Student: A histidine on a target helix meets several side chains of this nanobody. What are the two proteins?

Tutor: The target is a DUF2087 domain-containing protein from Lactobacillus amylovorus.

Student: Here is the target sequence: MNIDNFFKNGKLIVIPRKKKAKEELFHILASKFQYDKSYNEKEVNNILVKTYDDYALLRRYLVDTGYLKRDLYGKHYWRIKKSK

And the starting nanobody: QVQLQESGGGLVQSGGSLRLSCAASRNILSLILIGWYRQAPGNQRELVASIDSEGSILYVDSVKGRFTISRDIAENTVYLQMNSLNPEDTAVYYCKGFEALYNSLFFYWGKGTQVTVSS

Tutor: Numbering runs sequentially along each chain, with no antibody scheme. The histidine is target H27, contacted by binder L33, S50, S56 and L58. Every structure and effect here comes from computation, not measurement. Each mutant is built on and compared with the incumbent, the best design so far.

Student: What does F98P/F107I do in CDR3?

Tutor: It is predicted to be strongly deleterious. Binder F98 originally rests against target I28, and F107 against target D4. The mutant has no reliable pose, so its contacts are unknown. Losing both rings, or constraining the backbone with proline, could be responsible.

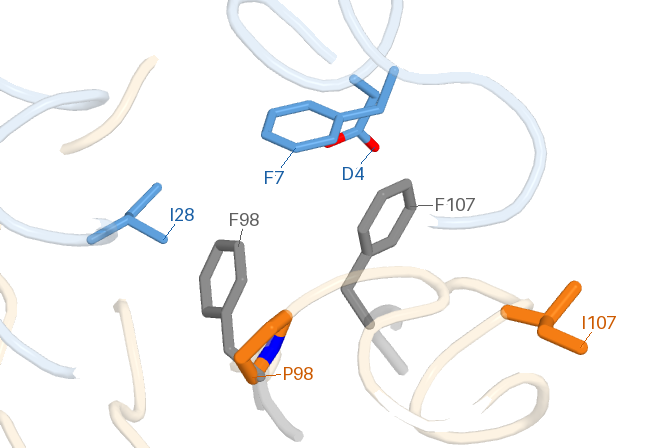
F98P/F107I laid onto the starting pose near target D4, F7 and I28, with old side chains gray, new ones orange and target residues blue. These views use one predicted model apiece and draw its polar contacts as dashes; only those that persist from model to model count as bonds in the text.

Student: And F98W alone?

Tutor: That is expected to enhance affinity, and it becomes the incumbent. Tryptophan keeps the contact with target I28 and also reaches I3 and F7, probably covering more of this hydrophobic patch. Binder F106 also picks up target N9.

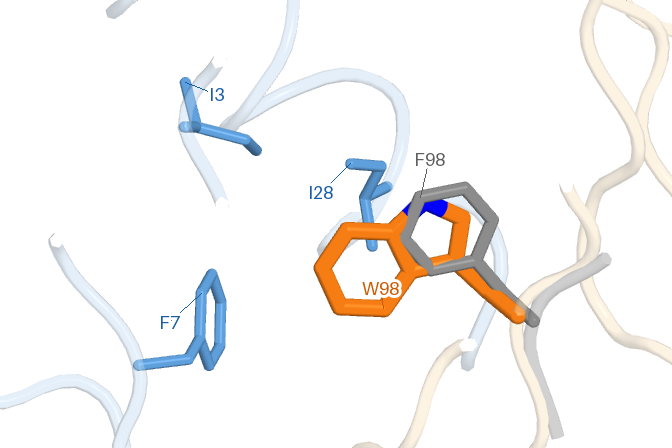
F98W with target I3, F7 and I28.

Student: What about L58F/F107R?

Tutor: This mutant is predicted to bind far worse. In CDR2, F58 lies against target H27 as leucine does, while R107 adds a salt bridge to target D4. But binder L33 loses target H27 and S31, and F106 loses N9. The new charge pair apparently cannot offset the disturbance, which either edit might cause.

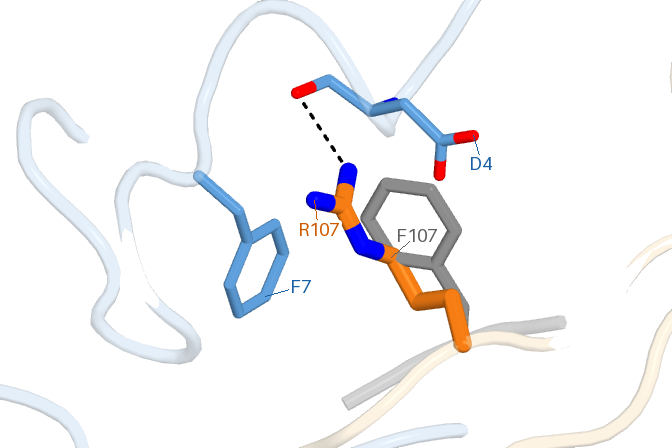
F107R with target D4 and F7.

Student: How does K96L/F106V fare in CDR3?

Tutor: It is predicted to be neutral, so the incumbent stays. L96 gives up lysine's salt bridge to target D4 and only grazes I3, and V106 lets go of target N9 and G10. Neither original side chain seems essential, though new contacts, such as framework Y37 with target I3, may compensate.

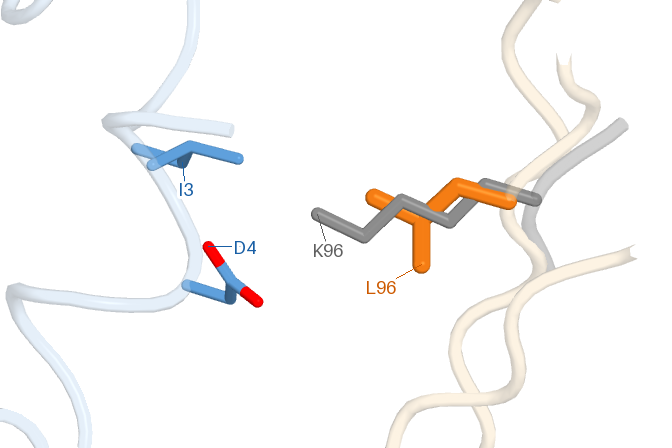
K96L with target I3 and D4.

Student: What happens with I32L/A100E?

Tutor: The pair is computed to be favorable and joins W98 in the incumbent. In CDR1, L32 extends isoleucine's contact with target S31 to K32. In CDR3, alanine hardly reaches that lysine, whereas E100 forms a salt bridge with it. Together they plausibly suit its greasy stem and charged tip, but I cannot divide the credit. Elsewhere, binder S56 gains a hydrogen bond to target R79 and K96 a bridge to E24, while D52 loses its hydrogen bond to S31.

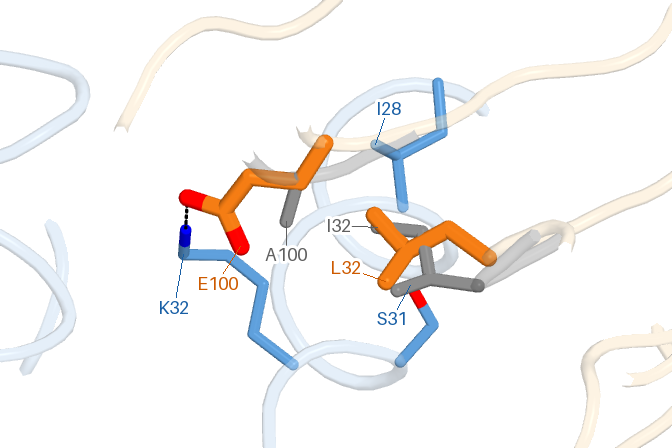
I32L/A100E with target I28, S31 and K32.

Student: Does F107Y matter?

Tutor: Predicted affinity is about the same. Tyrosine sits against target D4 just as phenylalanine does, and its hydroxyl gains no evident partner. The bridge from binder K96 to target E24 disappears with little apparent cost.

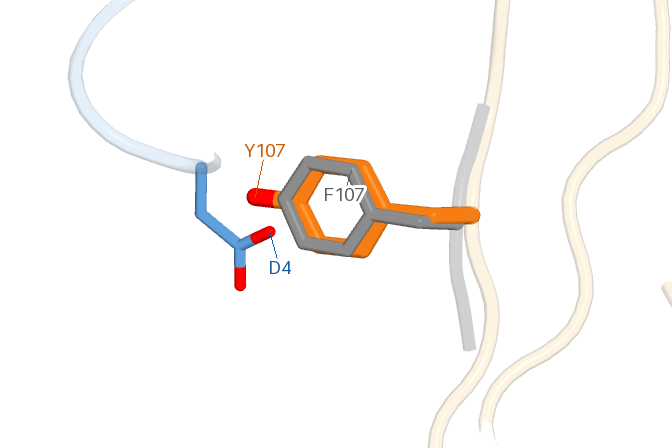
F107Y with target D4.

Student: And N103D, also in CDR3?

Tutor: It is predicted to be neutral. Aspartate keeps the backbone hydrogen bond to target K11 and the contact with K50, which now includes a salt bridge. An exposed charge pair may earn little because water already satisfies both partners.

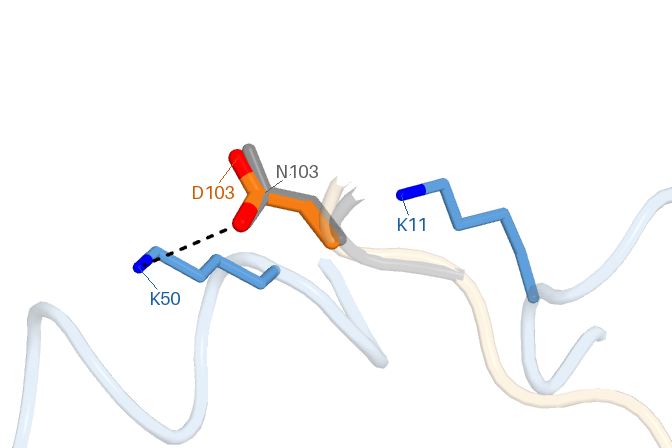
N103D with target K11 and K50.

Student: What does S56F/K96R do?

Tutor: It is expected to reduce affinity sharply. R96 retains the bridges to target D4 and E24. In CDR2, F56 trades serine's hydrogen bonds to target H27 and R79 for contact with H27, Y67 and K82. Framework contacts with target N2, E24 and D4 also go. I suspect the ring displaces a close polar fit, although arginine may contribute.

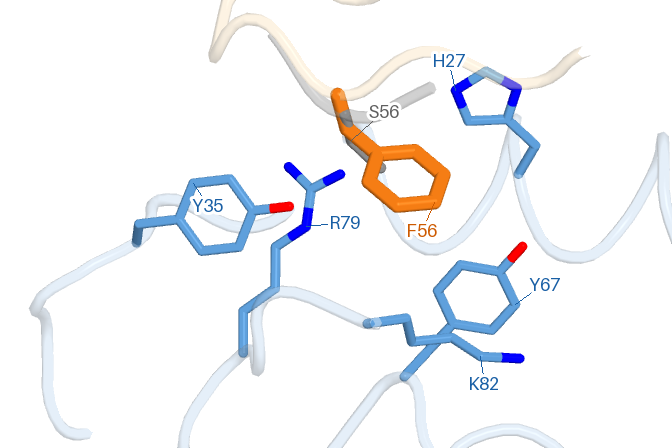
S56F with target H27, Y35, Y67, R79 and K82.

Student: How about S104G/F107W?

Tutor: This mutant is predicted to bind better and takes over as incumbent. W107 still lies against target D4, but now hydrogen-bonds to it and reaches F7. G104 has less contact with target G10 than serine has, while binder F106 settles against N9 and G10, and N103 leaves K11 and K50. Tryptophan's large ring and NH donor seem well matched here, but glycine's flexibility may also help.

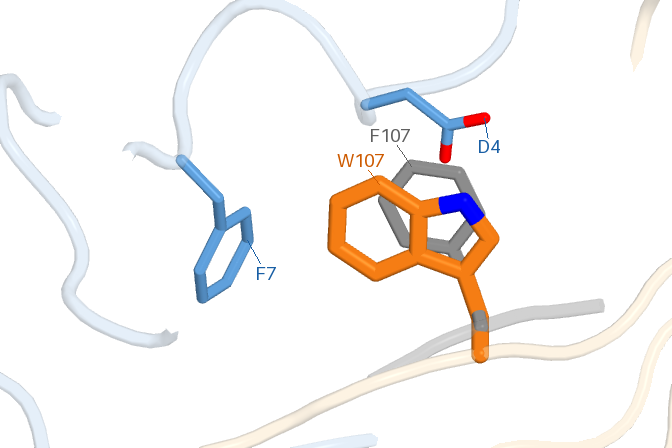
F107W with target D4 and F7.

Student: What of I57Q in CDR2?

Tutor: No real change is predicted. Both side chains only brush target H27, so this position probably contributes little. Binder S56 loses its hydrogen bond to target R79 without obvious penalty.

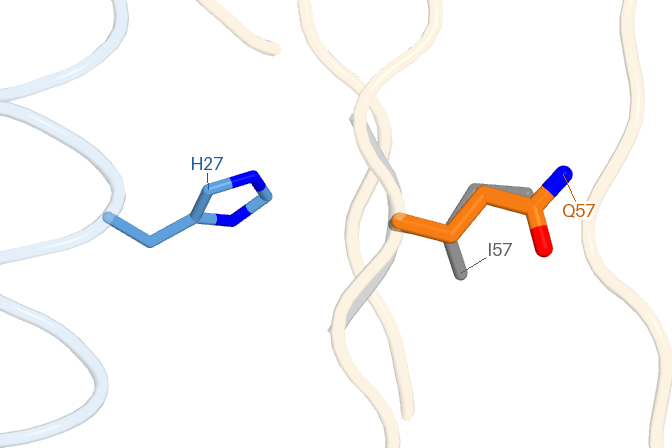
I57Q with target H27.

Student: And L32E/I51V?

Tutor: That is computed to be unfavorable. E32 hydrogen-bonds to target S31 but gives up leucine's packing against S31 and K32. CDR2 position 51 stays at the fringe of target H27, and the bond from binder S56 to R79 drops out. Lost nonpolar contact is a likely cause, though valine could alter the loop's support.

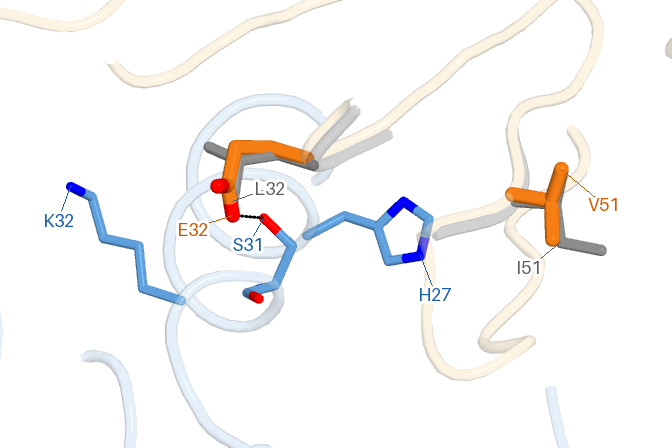
L32E/I51V with target H27, S31 and K32.

Student: What does F106T do?

Tutor: It is predicted to be neutral. Threonine makes no lasting contact where phenylalanine covers target N9 and G10, and framework Q44 picks up target M1. This echoes the mutant containing valine: the ring seems dispensable.

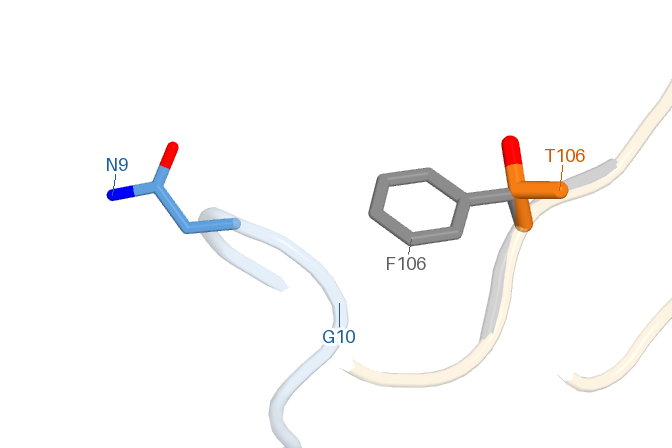
F106T with target N9 and G10.

Student: And its neighbor, with L105F?

Tutor: The edit is predicted to be deleterious. Phenylalanine keeps leucine's contact with target F7 and the backbone hydrogen bond with G10, and adds I28, L29, K32 and T51. Binder F106 loses target N9. The longer contact list doesn't explain the outcome; perhaps the rigid ring crowds this pocket.

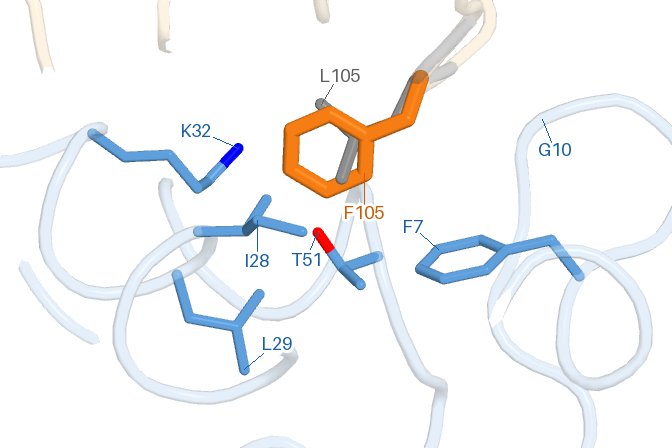
L105F with target F7, G10, I28, L29, K32 and T51.

Student: What about G104L/L105M?

Tutor: Affinity is expected to hold roughly steady. L104 leans on target G10 and K11, which glycine scarcely engages. M105 preserves the F7 contact and G10 backbone bond, and adds G10 and K32 packing, while binder F106 loses N9 and G10. Flexible methionine may fit more easily than a ring, or gains and losses may cancel.

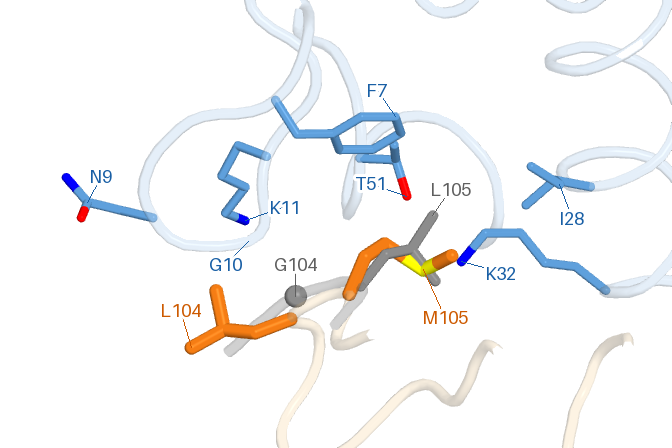
G104L/L105M with target F7, N9, G10, K11, I28, K32 and T51.

Student: How does D52N fare in CDR2?

Tutor: It is computed to be highly unfavorable. Asparagine still touches target S31, but the salt bridge to R79 is gone, along with binder S56's side-chain hydrogen bonds to H27 and R79. Since this lone edit hardly changes size, the negative charge probably anchors that polar network.

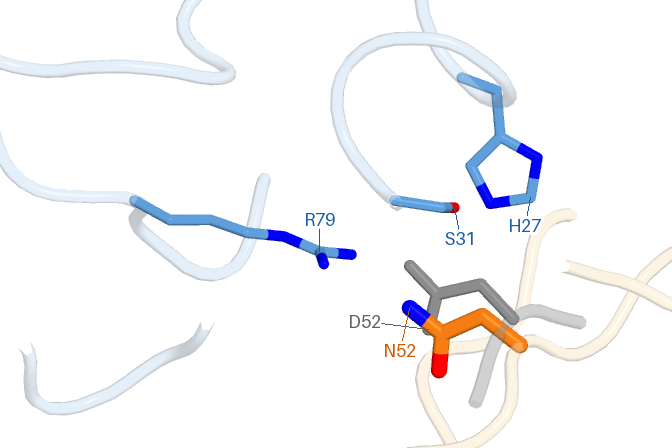
D52N with target H27, S31 and R79.

Student: And L32T/I51R?

Tutor: The mutant is predicted to bind worse. T32 keeps target S31 but no longer reaches K32, and R51, like isoleucine, only skims H27. Binder E54 gains a hydrogen bond to target Y35's backbone and L105 meets K32, apparently without compensating. Both polar replacements of L32 lose K32, but both come with an edit at position 51, so the cause remains uncertain.

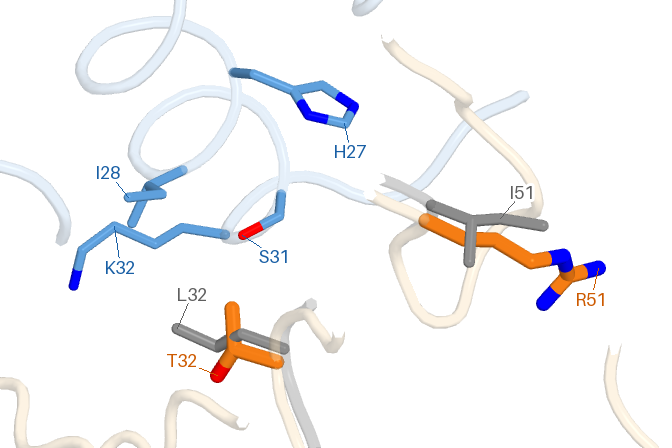
L32T/I51R with target H27, I28, S31 and K32.

Student: Which design is best overall?

Tutor: The incumbent carrying I32L/F98W/A100E/S104G/F107W. It is predicted to bind far better than the start, with a confidently modelled interface.

Its sequence is: QVQLQESGGGLVQSGGSLRLSCAASRNILSLLLIGWYRQAPGNQRELVASIDSEGSILYVDSVKGRFTISRDIAENTVYLQMNSLNPEDTAVYYCKGWEELYNGLFWYWGKGTQVTVSS

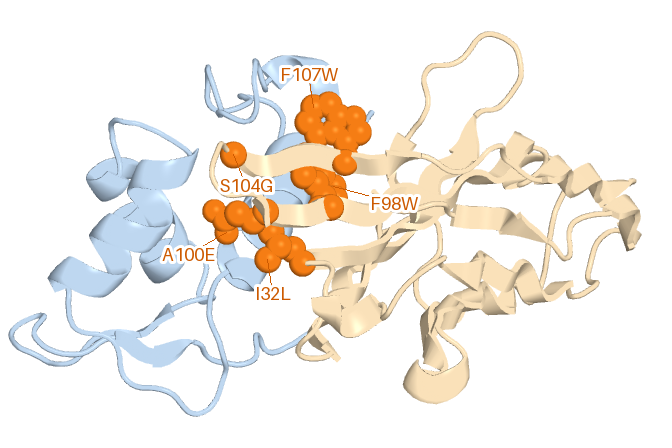
The final complex, with the target pale blue, the binder pale orange and side chains that differ from the start as orange spheres.

Student: So what does this target want from a binder?

Tutor: The predictions favor an acid at binder position 52 facing target R79, and small hydrogen-bonding residues, S50 and S56, beside target H27. They favor tryptophan at 98 over the target's I3, F7 and I28 patch, and leucine or perhaps methionine at 105 against F7. With less certainty, since these edits come in pairs, they favor tryptophan at 107 by target D4 and F7, and leucine at 32 with glutamate at 100 around target K32. Binder positions 57, 103 and 106 look tolerant.

They argue against neutralizing D52 or putting phenylalanine at 105. Judging from paired edits, also be wary of proline at 98, bulk at 56 or 58, nonaromatic residues at 107 and polar ones at 32. An added salt bridge or extra contacts alone do not guarantee better predicted binding.